The target was a putative NAD(P)H nitroreductase from Myxococcia.

Target sequence: MTTVHDVIAGRRTIQRFRPGTVPDEVLERALVAAQHAPNHKLTWPWRFVVPGPVTRELLFAVGLRLKSAKKGASAELEASVRRNMLVPDRLVVVVQRIDADPARAEEDYAACAAAVQNLMLSLHADGFGSKWGTGGTLRDPEAREALGLSADERAIAFVWIGVPEIVPTPPPRPAGRVTHLP

Starting binder sequence: MTEAERQHEILKKAMESFGEFMQAWEKEIIKRGGENSEEMREFIEVGEEQNARFRKLLLKIIKLARREAQ

Structure prediction before any mutation:
Amino acid sequence: MTTVHDVIAGRRTIQRFRPGTVPDEVLERALVAAQHAPNHKLTWPWRFVVPGPVTRELLFAVGLRLKSAKKGASAELEASVRRNMLVPDRLVVVVQRIDADPARAEEDYAACAAAVQNLMLSLHADGFGSKWGTGGTLRDPEAREALGLSADERAIAFVWIGVPEIVPTPPPRPAGRVTHLP
Amino acid sequence: MTEAERQHEILKKAMESFGEFMQAWEKEIIKRGGENSEEMREFIEVGEEQNARFRKLLLKIIKLARREAQ
């Protein structure tokens, strides 16, 4: 039996995915898990967008534009962006409603980040991998339009989901980040 | 099959064919040693222009799919 401690300890960001199907029930379970995240003052600041194939292709084309502008266009760059943005079987975009009060918006971001972590833990428990992406595509106006984001919303995460090709070895974690007071 | 799905199928084939053409063209430029040539600059411009056209068409399909779902 896999404990919650095992899932937390074992979850790794996946950089390399291989082709393979993530079943709908796995995704649905992960989305339920995400919605169990705590949210101070019951603001319910999140929503989840699950792009289908057409939207995925638009996001890829936007990502390719942005990377080509930075690195120069090439077939090699296109293959790399395709591997990163089209090979993962699923994508969940975590969207935050931005409160006009900055303190509330900061708390709501923290709630959305907790939802992202729950999403990723649920996927790991079901044997799948994920990556929390935050690159320039996330903020791009064309991507925002394709995702249906309103002016008072932002995407805080592209969660790429799929079958891991490579599971990284965990780096050593620093010790001593806990202080006990008398 | 919805109209959005039909249009996506057609566009997907065009995008794939264009990608194959671009790969072959880049290989020929490199084979001739033209990595810094005017032809390489033209290759880049064609790619950027067609990426922009594909993005516009994909967005139209997304909007059509949203209307069909209402």

All structures and effects on binding described here are computational predictions, presumably reasonable but not measured.

## Candidate 1: R55A

Arg55, in the binder's second helix, lay against target Leu58, Ala61, Val62 and Arg65 and formed a salt bridge with Glu142. R55A weakened predicted binding, and the starting sequence remained the working design. Alanine only grazed target Leu58, Ala61 and Glu142. Arginine's long chain and salt bridge apparently outweighed any repulsion from target Arg65.

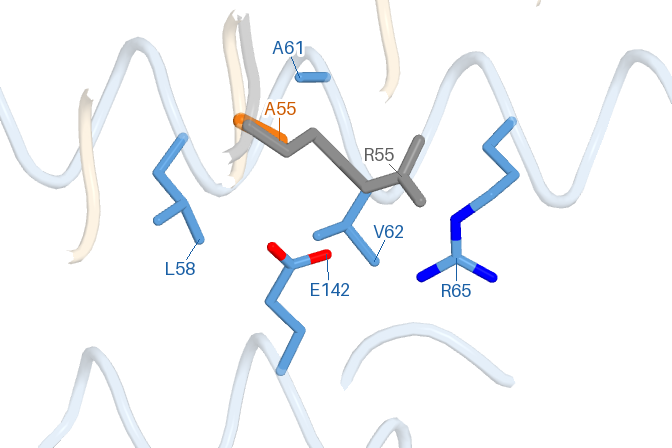
R55A beside target Leu58, Ala61, Val62, Arg65 and Glu142, with the old side chain gray, the new one orange and target residues blue. These views use one predicted model apiece and draw its polar contacts as dashes; the text counts only contacts that most of the models share.

## Candidate 2: I61L

Ile61, farther along the same helix, touched target Val54. The I61L variant showed essentially unchanged predicted binding and was not kept. Leucine preserved the contact, while binder Ile62 also reached target Ala146. Either isomer seemed able to cover the nonpolar valine.

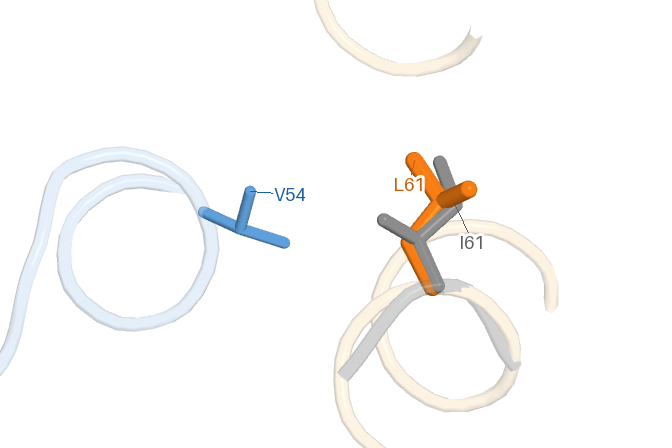
I61L beside target Val54.

## Candidate 3: I62S+R66Y

Binder Ile62 nestled against target Val54, Thr55 and Leu58, and Arg66 hydrogen-bonded to the backbone of target Glu145 and Ala146. When I62S+R66Y was introduced into the working design, predicted binding declined sharply, and the pair was dropped. Serine merely brushed Val54 and Thr55, and tyrosine found no lasting partner. Lost hydrophobic burial, lost hydrogen bonding or both could have been responsible.

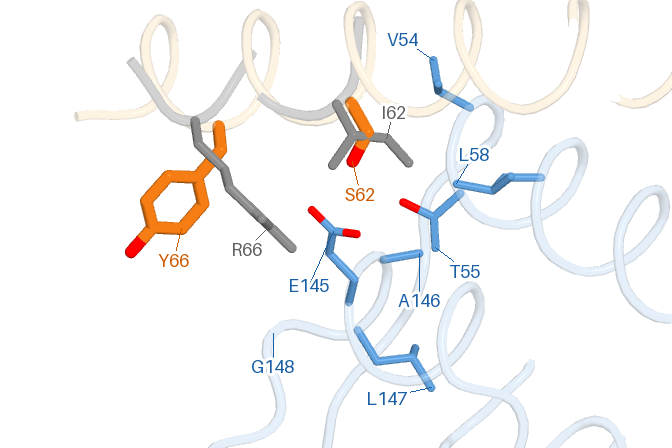
I62S+R66Y near target Val54, Thr55, Leu58, Glu145 and Ala146.

## Candidate 4: N51W+L58F+K63R

In the second helix, Asn51 touched target Ala61 and hydrogen-bonded to its backbone, Leu58 met target Glu57 and Leu58, and Lys63 paired with target Glu145. N51W+L58F+K63R weakened modelled binding and was discarded. Phenylalanine and arginine retained their predecessors' partners. Tryptophan spread across target Phe60, Ala61 and Leu64 without the hydrogen bond, a plausible cost, though the three mutations were not separated.

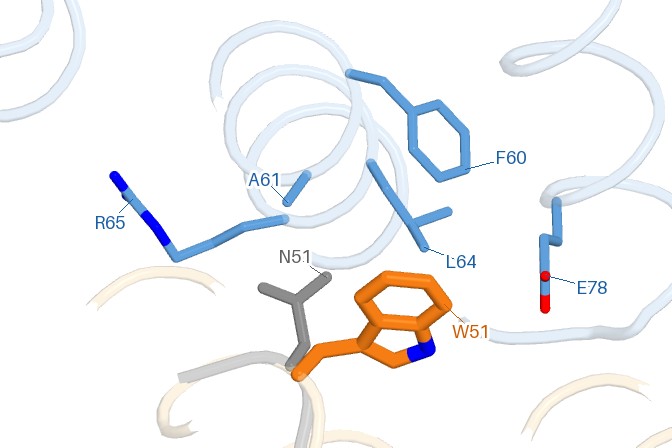
N51W near target Phe60, Ala61 and Leu64.

## Candidate 5: E26Y+F43Y

Glu26, in the first helix, touched target Ser74 and Ala75, where a loop enters a helix, and hydrogen-bonded to the Ala75 backbone. Phe43, in the second helix, had no consistent target contact. The E26Y+F43Y variant showed better predicted binding and became the working design. Tyr26 lay across Ser74, Ala75 and Glu76 and hydrogen-bonded to Glu76, while Tyr43 lightly touched Ser74 and Ala75. Broader coverage and less negative charge near Glu76 may have helped, but neither mutation could be credited alone.

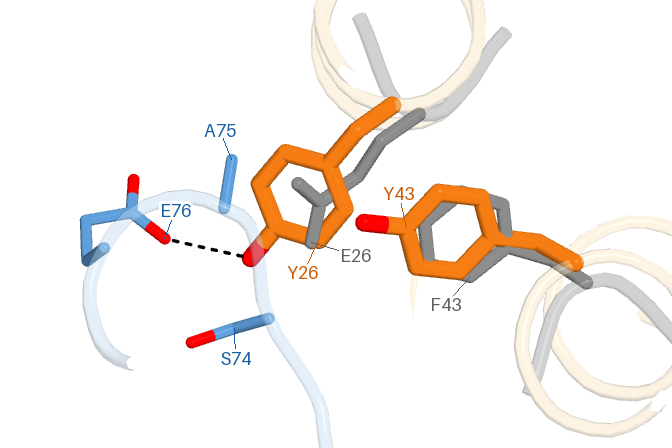
E26Y+F43Y beside target Ser74, Ala75 and Glu76.

## Candidate 6: Y26H+L58E+I61M

Binder Tyr26 covered target Ser74 through Glu76, binder Leu58 rested on target Glu57 and Leu58, and Ile61 met target Val54. When Y26H+L58E+I61M was introduced, predicted binding fell steeply, and the set was rejected. The binder could not be placed reliably, so its new contacts were unknown. One suspect was the new glutamate, which would put negative charge beside an acidic residue and a hydrophobic one.

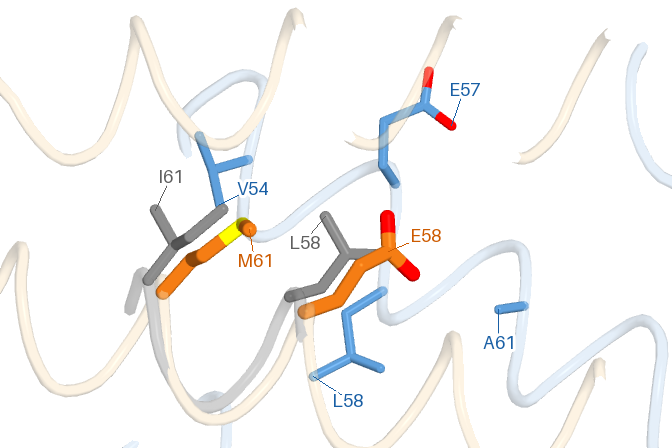
L58E+I61M near target Val54, Glu57, Leu58 and Ala61.

## Candidate 7: L59M

Leu59, in the second helix, touched target Glu145 and Ala146. L59M strengthened predicted binding and was carried forward. Methionine kept those neighbors and also reached target Leu58. Its longer, flexible side chain probably fitted better into the space between the two target helices bearing these residues.

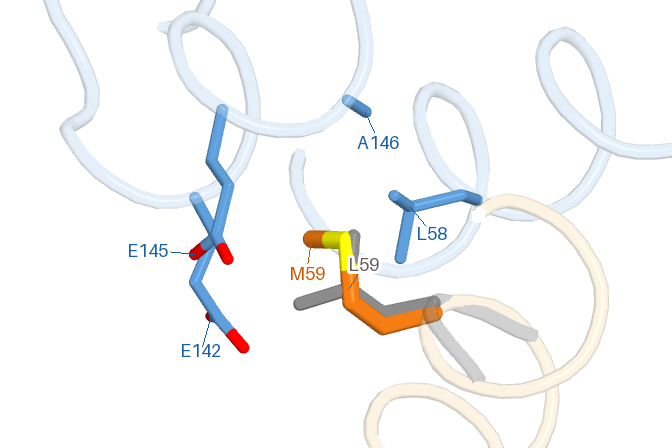
L59M among target Leu58, Glu142, Glu145 and Ala146.

## Candidate 8: N51I+L58I+I62L

Binder Asn51 hydrogen-bonded to target Ala61, while binder Leu58 and Ile62 together covered target Val54, Thr55, Glu57, Leu58 and Ala146. The N51I+L58I+I62L variant showed much poorer predicted binding and was set aside. No dependable binding arrangement emerged. Isoleucine cannot supply asparagine's side-chain hydrogen bond, and the altered branching at 58 and 62 might also have spoiled a close fit.

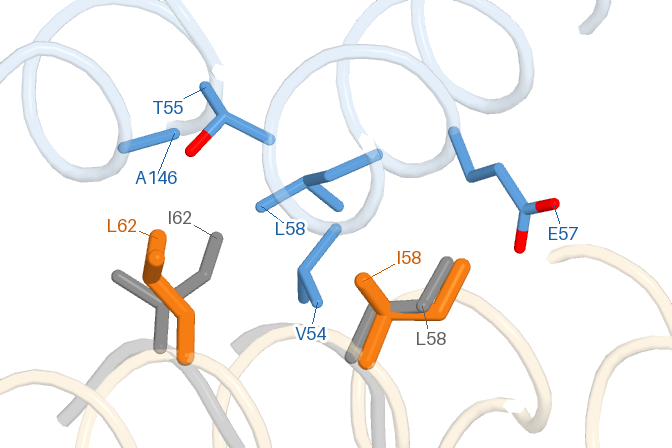
L58I+I62L near target Val54, Thr55, Glu57, Leu58 and Ala146.

## Candidate 9: E42R+N51L

Glu42, in the second helix, made no lasting target contact, whereas Asn51 bonded to the backbone of target Ala61. When E42R+N51L was introduced, modelled binding declined greatly, and neither mutation was kept. The binder's position again became uncertain. Every replacement of Asn51 had now accompanied a decline, suggesting that its amide mattered, although it had never been mutated alone.

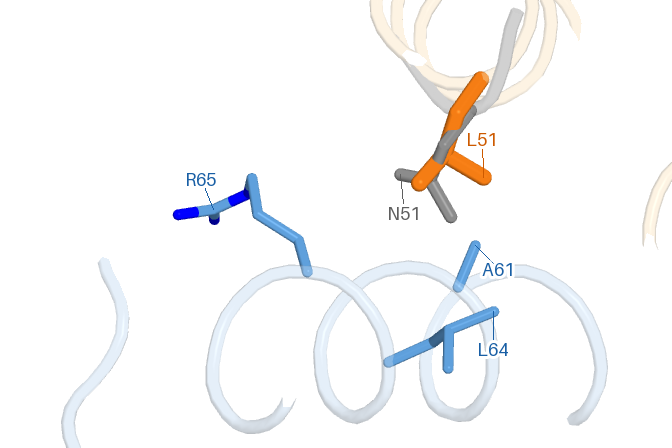
N51L near target Ala61, Leu64 and Arg65.

## Candidate 10: Y26R

Binder Tyr26 rested on target Ser74 and Ala75 and hydrogen-bonded to Glu76. Y26R weakened predicted binding, so tyrosine stayed. Arginine formed a salt bridge with Glu76 and still touched Ala75, but lost Ser74. A flat ring seemingly suited these small residues better than a flexible chain, even one of complementary charge.

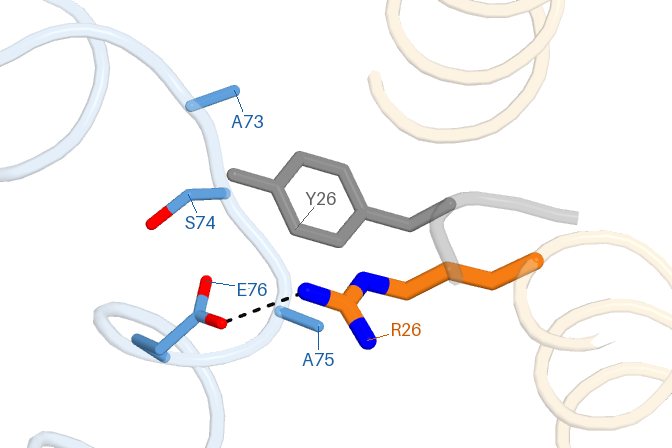
Y26R near target Ala73, Ser74, Ala75 and Glu76.

## Candidate 11: Y26E+M59Y

Binder Tyr26 engaged target Ser74 through Glu76, and Met59 touched target Leu58, Glu145 and Ala146. The Y26E+M59Y variant showed poorer predicted binding and was not adopted. Glu26 recovered its original contacts. Tyr59 met target Leu58 and Ala146 but not Glu145, which also lost its bonds to binder Lys63 and Arg66. The rigid ring at 59 may have disturbed that polar network, while removing the ring at 26 may have carried its own cost.

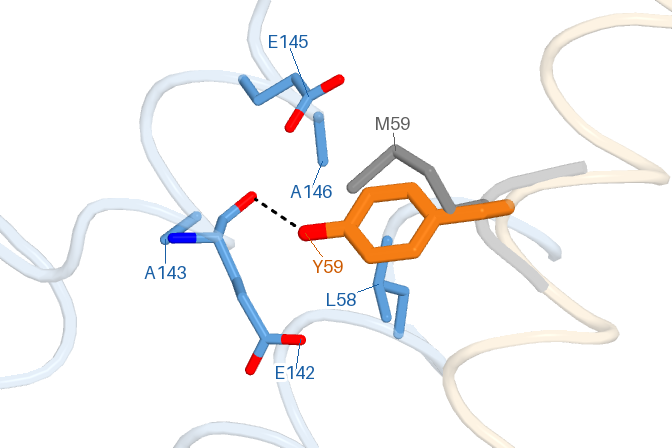
M59Y among target Leu58, Glu142, Glu145 and Ala146.

## Candidate 12: R55H+I62E+K63I

Binder Arg55 and Lys63 formed salt bridges with target Glu142 and Glu145, respectively, and Ile62 sat against target Val54, Thr55, Leu58 and Ala146. When R55H+I62E+K63I was introduced, predicted binding dropped sharply, and the working design was retained. The variant had no trustworthy placement on the target. Removing positive charges near the glutamates and putting an acid into a largely nonpolar patch were both likely liabilities.

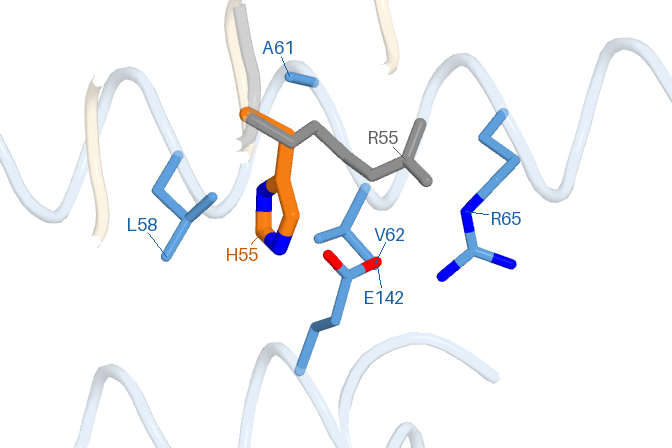
R55H, laid onto the earlier design's pose, near target Leu58, Ala61, Val62, Arg65 and Glu142.

## Candidate 13: G19S

Gly19, in the first helix, had no consistent target contact. G19S strengthened predicted binding and joined the working design. Serine hydrogen-bonded to target Glu78, and binder Tyr43 settled against target Ala73, although Tyr26 lost its hydrogen bond to Glu76. The new hydroxyl probably supplied a useful anchor, and replacing flexible glycine may also have steadied the helix.

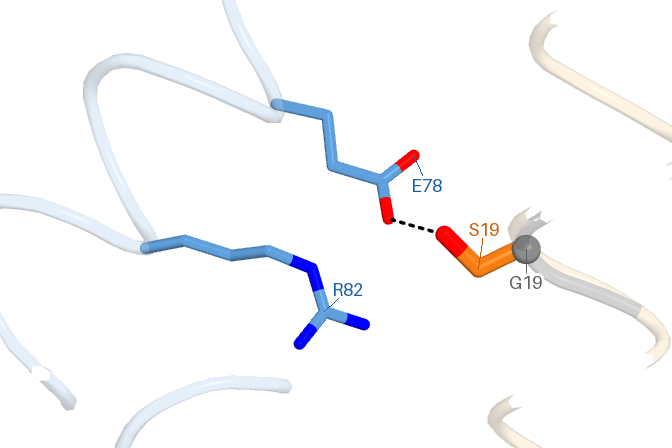
G19S near target Glu78 and Arg82.

## Candidate 14: Q23E

Gln23, a helical turn beyond Ser19, only skimmed target Ala75. The Q23E variant showed about the same predicted binding and was not retained. Glutamate made equally slight contact, suggesting that the position was too peripheral for its charge to matter much.

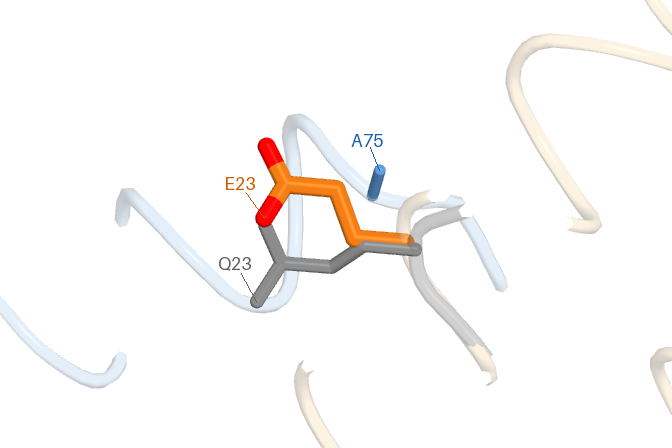
Q23E near target Ala75.

## Candidate 15: S17A

Ser17, also in the first helix, had no regular partner on the target. When S17A was introduced, predicted binding held steady, and the working design stayed as it was. Alanine likewise remained clear of the target, and its greater helix propensity brought no evident benefit.

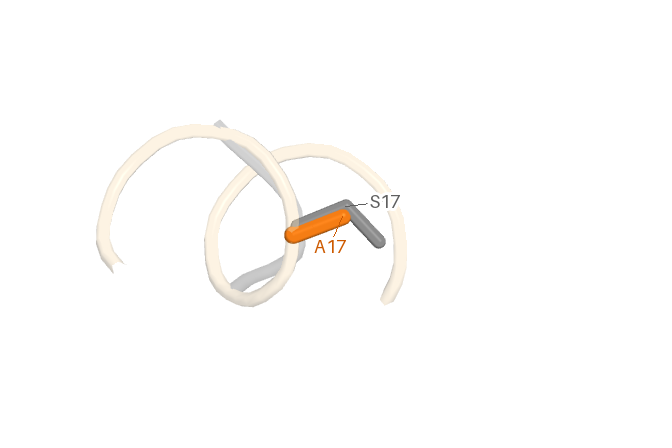
S17A, with no target residue close enough to be drawn.

## Candidate 16: R55Y

Binder Arg55 still lay along target Leu58, Ala61, Val62 and Arg65 and paired with Glu142. R55Y greatly weakened predicted binding and was rejected. Tyrosine touched target Leu58, Val62 and Glu142 and hydrogen-bonded to the Glu142 backbone, but the salt bridge vanished, as did that between binder Lys63 and target Glu145. Together with R55A, this suggested that the site needed positive charge and flexible reach, for which bulk was no substitute.

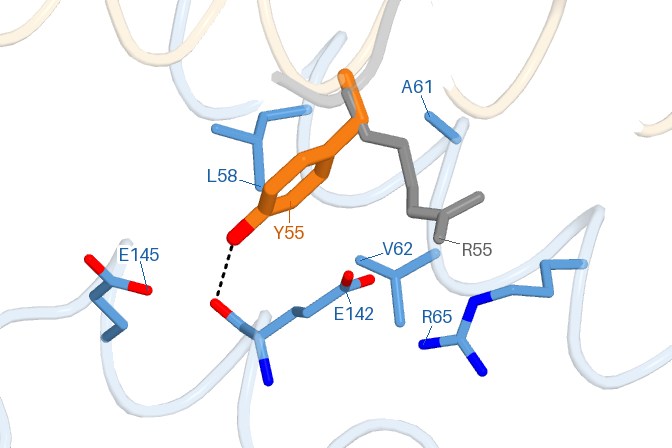
R55Y among target Leu58, Ala61, Val62, Arg65, Glu142 and Glu145.

## Candidate 17: H8F+E16D+R53K

His8, early in the first helix, touched target Pro53, Val54 and Glu57 and hydrogen-bonded to Glu57. Binder Glu16 and Arg53 made no sustained target contact. The H8F+E16D+R53K variant showed better predicted binding and became the working design. Phenylalanine kept histidine's neighbors without the hydrogen bond, while Asp16 and Lys53 stayed off the target. Binder Lys12 now formed a salt bridge with Glu57, despite lying near target Arg82. A nonpolar ring plausibly suited Pro53 and Val54, with lysine satisfying the acid, but H8F was not tested alone.

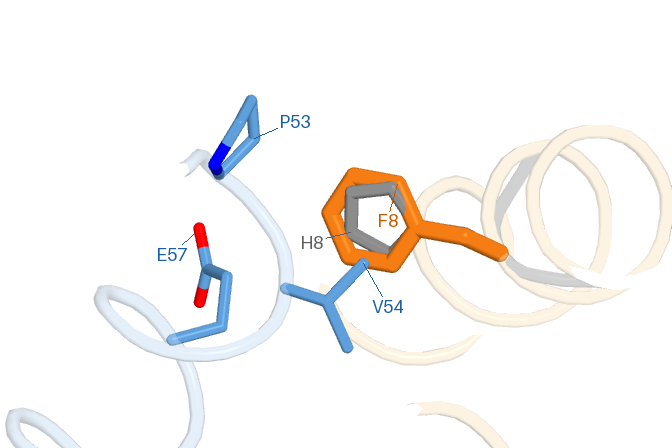
H8F beside target Pro53, Val54 and Glu57.

## What the predictions favored

Candidate 17 was the best design overall, carrying H8F+E16D+G19S+E26Y+F43Y+R53K+L59M. Its predicted binding was far better than that of the starting design, and its interface was modelled with confidence.

Final binder sequence: MTEAERQFEILKKAMDSFSEFMQAWYKEIIKRGGENSEEMREYIEVGEEQNAKFRKLLMKIIKLARREAQ

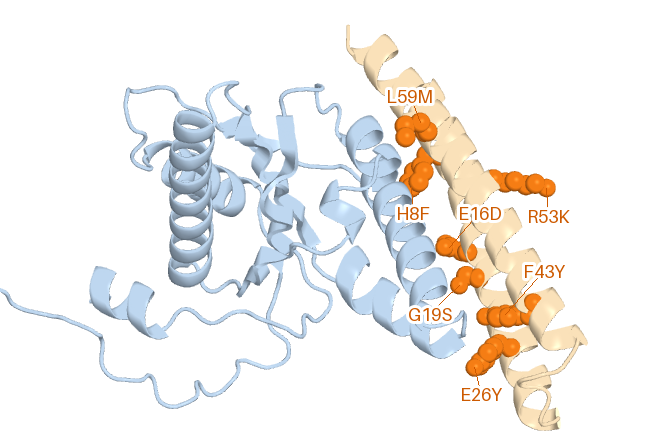
The final complex, with the target pale blue, the binder pale orange and side chains that differ from the start shown as orange spheres.

The predictions favored hydrophobic coverage of the target helix running from Pro53 through Leu58. Binder Phe8, Met15, Leu58, Ile61 and Ile62 supplied it, and leucine served equally well at 61. Flexible methionine was preferred at binder position 59, where it finally lay against target Glu142, Glu145 and Ala146. At the other end of the interface, the binder's Tyr26 and Tyr43 covered target Ala73 through Ala75.

Around these surfaces, the favored design matched target acids with long, positive side chains: Arg55 with Glu142, Lys63 with Glu145, and Lys12 with Glu57. Binder Ser19 offered a small hydroxyl to target Glu78, while Asn51 and Arg66 hydrogen-bonded to the target backbone at Ala61 and at Glu145 and Ala146, respectively.

The clearest changes to avoid, according to the predictions, were replacing binder Arg55 and exchanging Tyr26 for arginine. Hydrophobic residues at 51, acidic or small polar residues in the patch formed by 58 and 62, and tyrosine at 59 or 66 also appeared unfavorable, though only in combination with other mutations.